The target is methylenetetrahydrofolate reductase from Weissella, and the binder is a nanobody.

Target sequence: MEKTIKYSLEISTPATVGEQEDLIRQLQTLPRDEIEFIAITIGAGGSIELATPVLSFIQLLLECINVPIVPHVTGSHQTQAQVQELLRKLSGMGIQTVLAVRGDGEPNAFGHGDDLIRFIEKTGEFEVLGAAYPEGHPEDDNLQQTIQTVERKRLAGAKALMTQVVMDNHRLYQFQQALKTAQVSMPLIIGVMPYVQRERVIKMIQLTQVTPSPVVQGLLTQTDVNAFKSEGLALTIKQIVDLRKHGYSHIHLFCQNDIAVVSELFQGL
Starting nanobody, numbered straight along the chain: QVQLQESGGGLVQAGGSLRLSCAASGNTFSKYGMGWYRQAPGKEREFVAAINIRGRTTYADSVKGRFTISRDNAKNTVYLQMNSLKPEDTAVYYCASNYGSYWGQGTQVTVSS

In silico complex, binder last:
Amino acid sequence: MEKTIKYSLEISTPATVGEQEDLIRQLQTLPRDEIEFIAITIGAGGSIELATPVLSFIQLLLECINVPIVPHVTGSHQTQAQVQELLRKLSGMGIQTVLAVRGDGEPNAFGHGDDLIRFIEKTGEFEVLGAAYPEGHPEDDNLQQTIQTVERKRLAGAKALMTQVVMDNHRLYQFQQALKTAQVSMPLIIGVMPYVQRERVIKMIQLTQVTPSPVVQGLLTQTDVNAFKSEGLALTIKQIVDLRKHGYSHIHLFCQNDIAVVSELFQGL
Amino acid sequence: QVQLQESGGGLVQAGGSLRLSCAASGNTFSKYGMGWYRQAPGKEREFVAAINIRGRTTYADSVKGRFTISRDNAKNTVYLQMNSLKPEDTAVYYCASNYGSYWGQGTQVTVSS
């Protein structure tokens, strides 16, 4: 009997309270039994001053949504003291899990992602998720350094790692095999984006430099908006089915607040 | 903003080789992934090969092991080395940047049996 896939969603804080309430209403339509958590970005910088509107939205989510809320925590553009104060506020709101992503912004409170994970673990207040890069972080010289980073995050206390968006499952499987060969045991949450808007897919590739599979590359030649969405949803479903066949049971959806697309995906799965 | 010009197509016997080049105008070449697509008469355009800004390559199954994509950022040029050509490779070959945001006019490749 195959394991049931569980999902998590990534959202960002809408600009207005009306839009925030609309997003919550849409989230409330989803089948809750299949959703492990909702992750939320804190926005550029991550500082307390910039995070206050996001904290208000997190409080609203906690009141209205019955699954765990997982804020991103970054070292970008802040000090360790500022990160500590953010962590204190999140703990006081009842947040139990955070996603630690070092971030690239300077000044940065941490040298490496495992330093941030360790910093959060020292509070004793959170389960900590980290990030993984199956195709290697741009700063990695080789696969061995990529694997060693996963081990450092495991030792720092990460309970699981969420991958950067996967657009070619074969590259994920090579990464998983390398972890197995190195005897590094780390649960992975697989990041997937719905292929529903051509420009968003291209922007994600540009931002992450992940390698789209040949079939995704073929999809990107489709210029009809409706055909792109229809074909792209089918490819997304096929990708998730293939992940399930390979033993993955937790998919994180980079859905960009498009809950209607998440619903459409669930109907096809 | 980006103009792409293919060259190097022609007639070749099965088993032969060709090297396609695509020259890009403008100063944004290094910011984009580059690729090759092809279209045979009466068929839809299909993906052949791509190379991202970090040099990572992807190939369609039908060409894997026979074709090699490369790029030279100093010359603003992407190449497709095509070996062991088959009649089924006959098509107009198009250079594309940014995963099909910009296209060249195409170059004909004809592989005789």

Every structure and effect described here is computed, not measured: a structure prediction model rates each variant's interface, and the ratings are compared.

## Step 1: R54Y

R54 sits in CDR2 of the nanobody, where it packs against Q209 of the target. The substitution trades a long, charged side chain for an aromatic one. What is R54Y likely to do to binding?

Result: Likely diminish it, and by a large margin in the prediction. The starting design stays the template. The model finds no placement for Y54 that it trusts, so there are no new contacts to read. Charge and shape change together here, and this step can't say which matters.

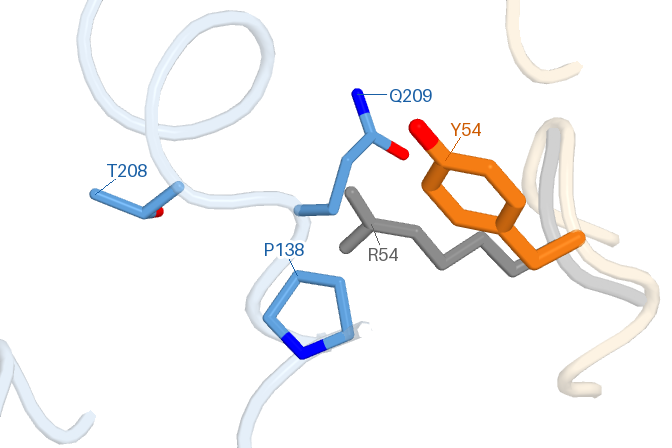
R54Y in close-up, with the old side chain in gray, the new one in orange and target residues P138, T208 and Q209 in blue. In every panel, a dashed line is a polar contact in that particular model; a bond that most other predictions lack is treated as absent in the text.

## Step 2: G33V

G33 lies in CDR1 and has no steady contact with the target. Valine gives this position a small, nonpolar side chain. Tell me plainly: does G33V help or harm the binder's predicted binding?

Result: It helps, according to the model, and G33V joins the template. V33 makes no steady target contact either. The one listed change is elsewhere: the binder's R56 now also packs on the target's T211. The benefit is probably indirect, and the contacts don't fully explain it.

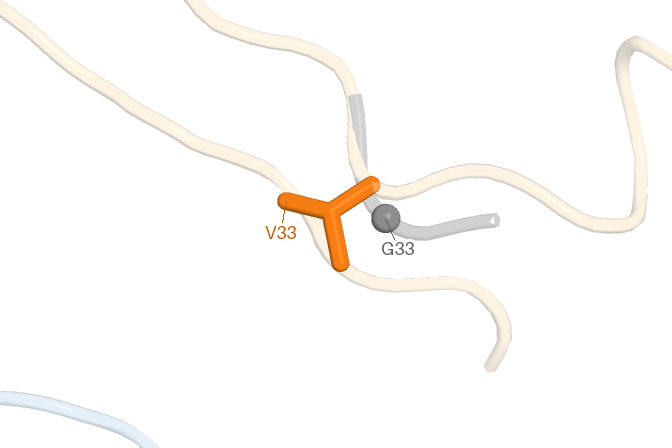
G33V in close-up, with no target residue near enough to be drawn.

## Step 3: I53S

I53, in CDR2, packs its nonpolar side chain on the target's Q209. Serine is smaller and polar. Should I53S be avoided?

Result: Yes, predicted binding drops sharply, and the template keeps I53. S53 barely reaches Q209, and the binder's R56 no longer packs on the target's R171. A likely reason is size: serine has too little side chain to cover the surface that isoleucine covers.

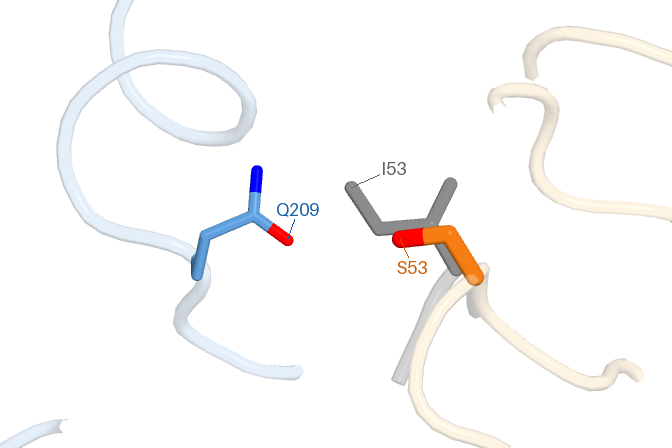
I53S in close-up, beside target residue Q209.

## Step 4: T57E

T57, also in CDR2, reaches the target through its backbone, which hydrogen-bonds to R171. Glutamate brings a negative charge into the neighborhood of that positively charged arginine. Does the T57E variant retain, exceed or fall short of the template's predicted binding?

Result: It roughly retains it, so the template is unchanged. E57 makes the same backbone hydrogen bond to R171, and no new side-chain contact appears. Since the listed contact belongs to the backbone, the side chain probably has little influence here.

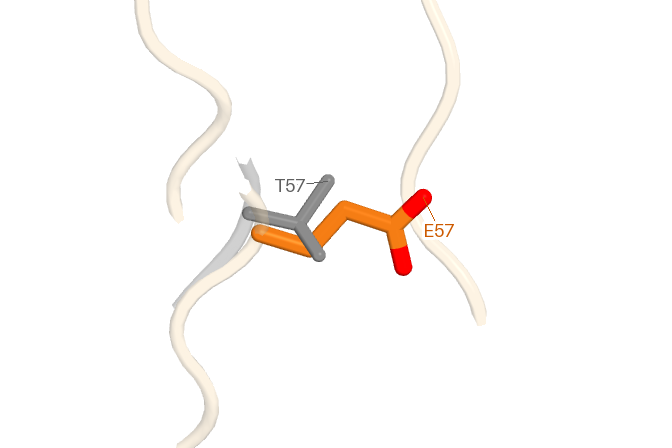
T57E in close-up, with no target residue near enough to be drawn.

## Step 5: G100V

G100 is in CDR3 and makes only slight contact with the target's R198. Valine puts a branched side chain where glycine has none. What is G100V likely to do to binding?

Result: Likely diminish it, with a large predicted loss. The template keeps G100. The model has no trustworthy placement for V100, so the contacts can't show what goes wrong. The added bulk is a reasonable suspect.

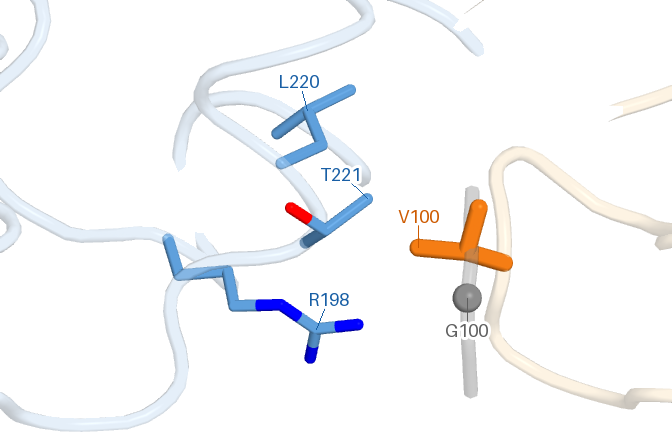
G100V in close-up, near target residues R198, L220 and T221.

## Step 6: R56L

R56 is the busiest residue of CDR2. It forms a salt bridge with the target's E135, hydrogen-bonds to that residue's backbone, and packs on R171 and T211, although R171 carries the same positive charge. Leucine is nonpolar and uncharged. Does R56L help or harm predicted binding?

Result: It harms it, severely in the model's view, and R56 stays in the template. L56 has no confidently modelled position. Whatever else changes, leucine can't form a salt bridge with E135, and that loss likely contributes.

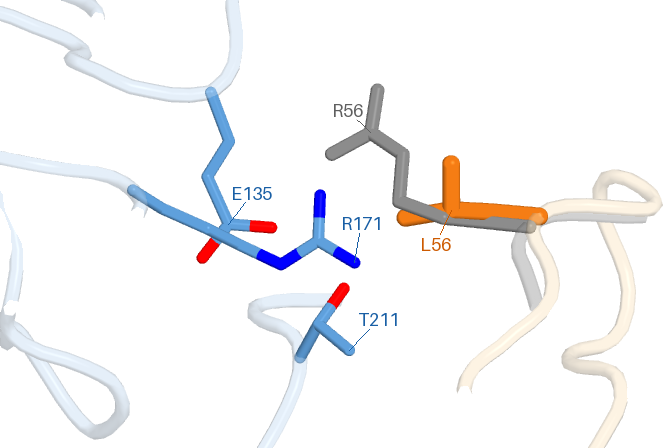
R56L in close-up, near target residues E135, R171 and T211.

## Step 7: G100A

Back in CDR3, G100 still only grazes the target's R198. Alanine is the smallest step up from glycine, adding a single methyl group. Should G100A be avoided?

Result: Yes, predicted binding falls steeply, and the template again keeps G100. As with V100, the model can't place A100 with confidence. Since even a methyl group is costly, the position probably tolerates no side chain, though the contacts don't reveal why.

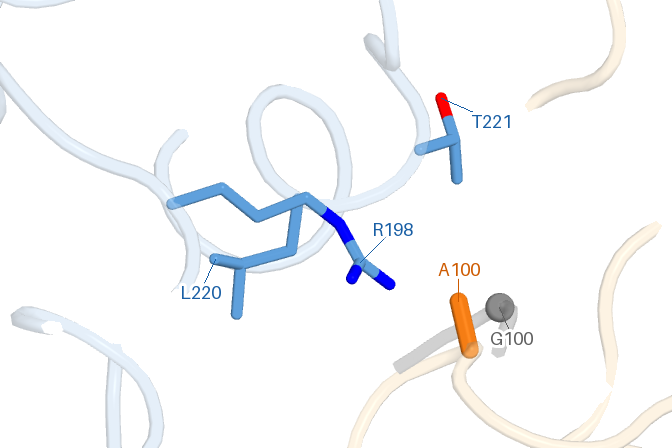
G100A in close-up, near target residues R198, L220 and T221.

## Step 8: R56W

This substitution returns to R56, with its salt bridge and backbone hydrogen bond to the target's E135 and its packing on R171 and T211. Tryptophan offers a large aromatic surface but no charge. Does the R56W variant retain, exceed or fall short of the template's predicted binding?

Result: It falls far short in the prediction, so R56 remains. W56 gets no reliable placement. Tryptophan, like leucine, can't pair with the negative charge of E135, and its size doesn't appear to compensate.

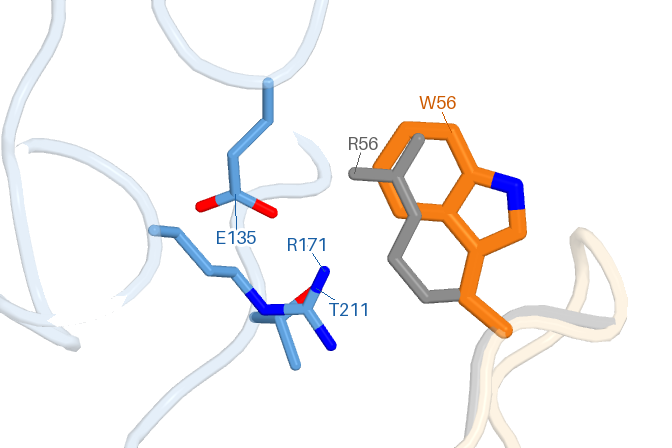
R56W in close-up, near target residues E135, R171 and T211.

## Step 9: Y99F

Y99, in CDR3, packs on the target's I202, I205, P212, Q217 and L220, while its backbone hydrogen-bonds to R198. Phenylalanine keeps the aromatic ring and drops the hydroxyl. What is Y99F likely to do to binding?

Result: Likely enhance it, so Y99F joins G33V in the template. F99 keeps every one of those contacts, including the backbone hydrogen bond. The contact list therefore can't explain the gain. One inference is that a purely nonpolar ring suits these mostly nonpolar neighbors better.

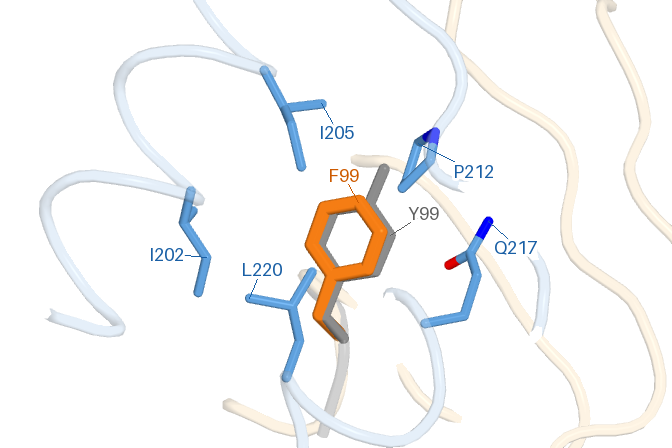
Y99F in close-up, near target residues I202, I205, P212, Q217 and L220.

## Step 10: R54L

In the current template, R54 packs on the target's P138 as well as Q209. Leucine is shorter, uncharged and nonpolar. Does R54L help or harm predicted binding?

Result: It helps, in the model's estimate, and R54L is carried forward. L54 still packs on Q209 but gives up P138, so the gain doesn't come from extra contacts. Perhaps a compact nonpolar side chain simply suits this spot. Tyrosine is uncharged too and did badly here, so removing the charge isn't enough by itself.

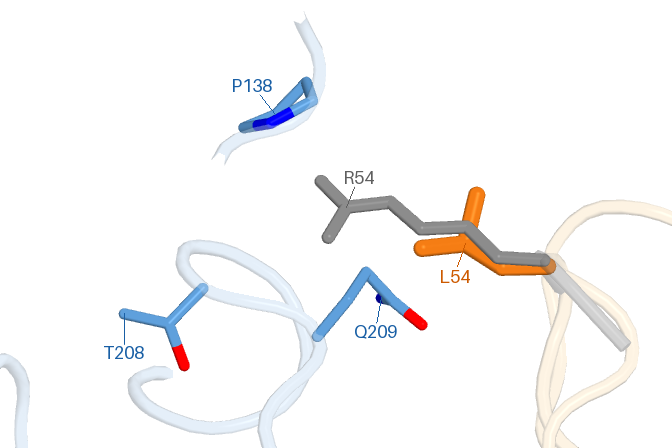
R54L in close-up, near target residues P138, T208 and Q209.

## Step 11: R56Y

R56 now hydrogen-bonds to the backbone of both E135 and Q209 on the target, and keeps its salt bridge to and packing on E135. Tyrosine is aromatic and polar, but uncharged. Should R56Y be avoided?

Result: Yes, the predicted drop is large, and the template holds on to R56. Y56 makes only faint contact with E135 and T211. A polar hydroxyl is evidently no replacement in the model for arginine's reach and positive charge.

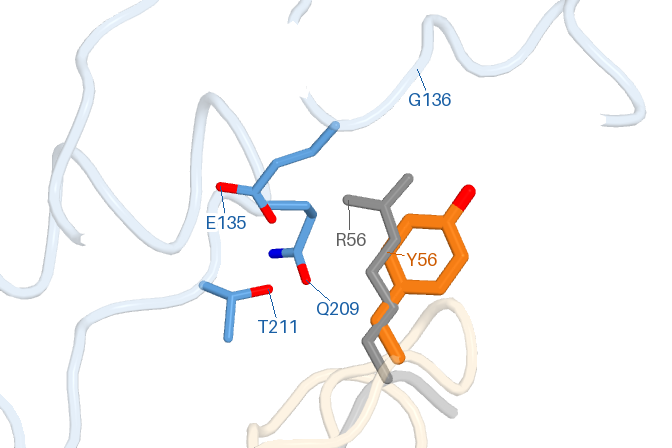
R56Y in close-up, near target residues E135, G136, Q209 and T211.

## Step 12: S101T

S101, in CDR3, hydrogen-bonds to the target's R198. Threonine also carries a hydroxyl, plus one extra methyl group. Does the S101T variant retain, exceed or fall short of the template's predicted binding?

Result: It about retains it, and the template stays as it is. T101 keeps the hydrogen bond to R198. The two side chains are close relatives, and the extra methyl seems to bring neither a benefit nor a clash.

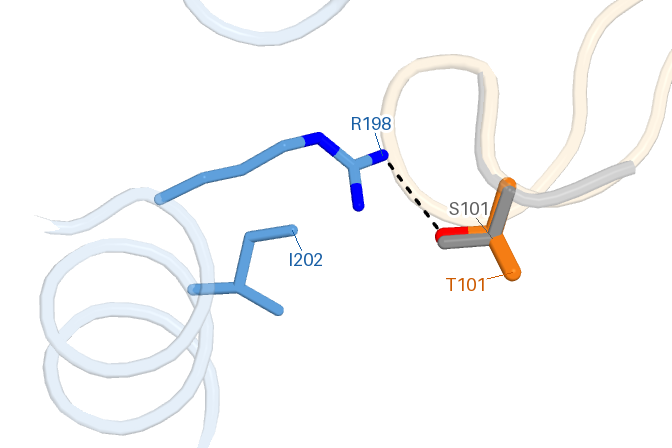
S101T in close-up, near target residues R198 and I202.

## Step 13: N98H

N98, in CDR3, hydrogen-bonds through its backbone to the target's R198. Histidine is larger and has an aromatic ring. What is N98H likely to do to binding?

Result: Likely diminish it, with a large predicted loss, so N98 stays. H98 packs on the target's I202 and Q206, but the backbone hydrogen bond to R198 is gone. The bulkier ring may disturb the loop, and its new packing doesn't make up for the loss.

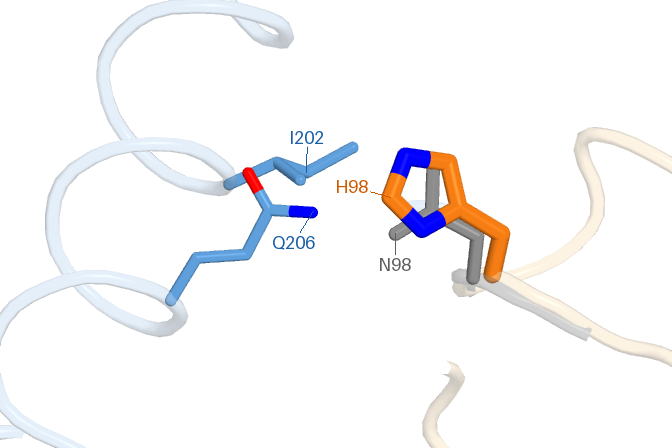
N98H in close-up, near target residues I202 and Q206.

## Step 14: T57Y

T57 still makes its backbone hydrogen bond to the target's R171. Tyrosine is a much larger, aromatic replacement. Does T57Y help or harm predicted binding?

Result: Neither, really; the model rates the two about equal, and the template keeps T57. Y57 makes the same backbone hydrogen bond and no other listed contact. As with glutamate, the side chain seems to matter little.

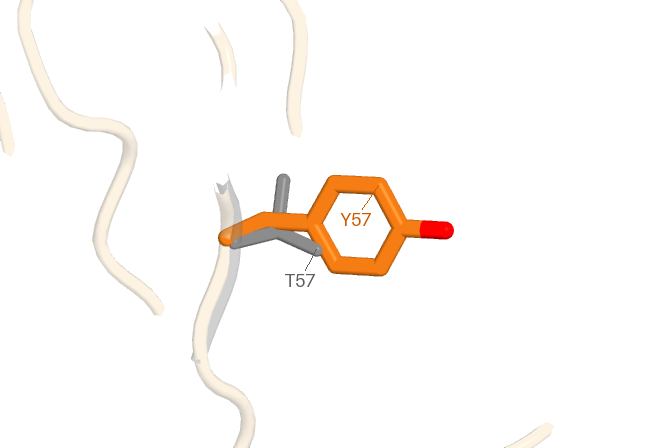
T57Y in close-up, with no target residue near enough to be drawn.

## The final design

The best design overall carries G33V, R54L and Y99F, and is predicted to bind far better than the starting nanobody.

Final nanobody: QVQLQESGGGLVQAGGSLRLSCAASGNTFSKYVMGWYRQAPGKEREFVAAINILGRTTYADSVKGRFTISRDNAKNTVYLQMNSLKPEDTAVYYCASNFGSYWGQGTQVTVSS

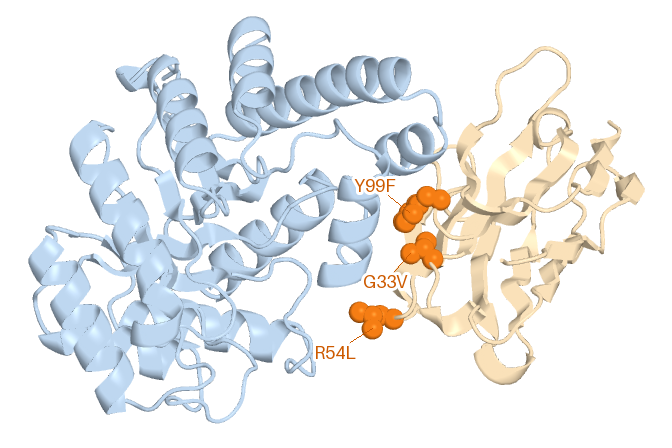
The whole final complex, with the target in pale blue, the binder in pale orange and the side chains that differ from the start as orange spheres.

## What this target wants from a binder

The predictions favor an arginine at position 56 above all. It answers the negative charge of the target's E135, and leucine, tryptophan and tyrosine all do far worse. Beside it, the surface around Q209 favors nonpolar side chains: isoleucine over serine at 53, and leucine over arginine or tyrosine at 54.

In CDR3, position 99 wants an aromatic ring against I202, I205, P212, Q217 and L220, with phenylalanine preferred to tyrosine. Position 100 is best left as glycine, since both alanine and valine are costly. Asparagine is favored over histidine at 98, the only alternative tried. Position 101 accepts serine or threonine, both of which hydrogen-bond to R198.

Position 57 is permissive, because its contact with R171 comes from the backbone. Valine at 33 helps without touching the target, for reasons the contacts leave open.

What to avoid, then, is losing the positive charge at 56, shrinking the side chain at 53, or adding any bulk at 100.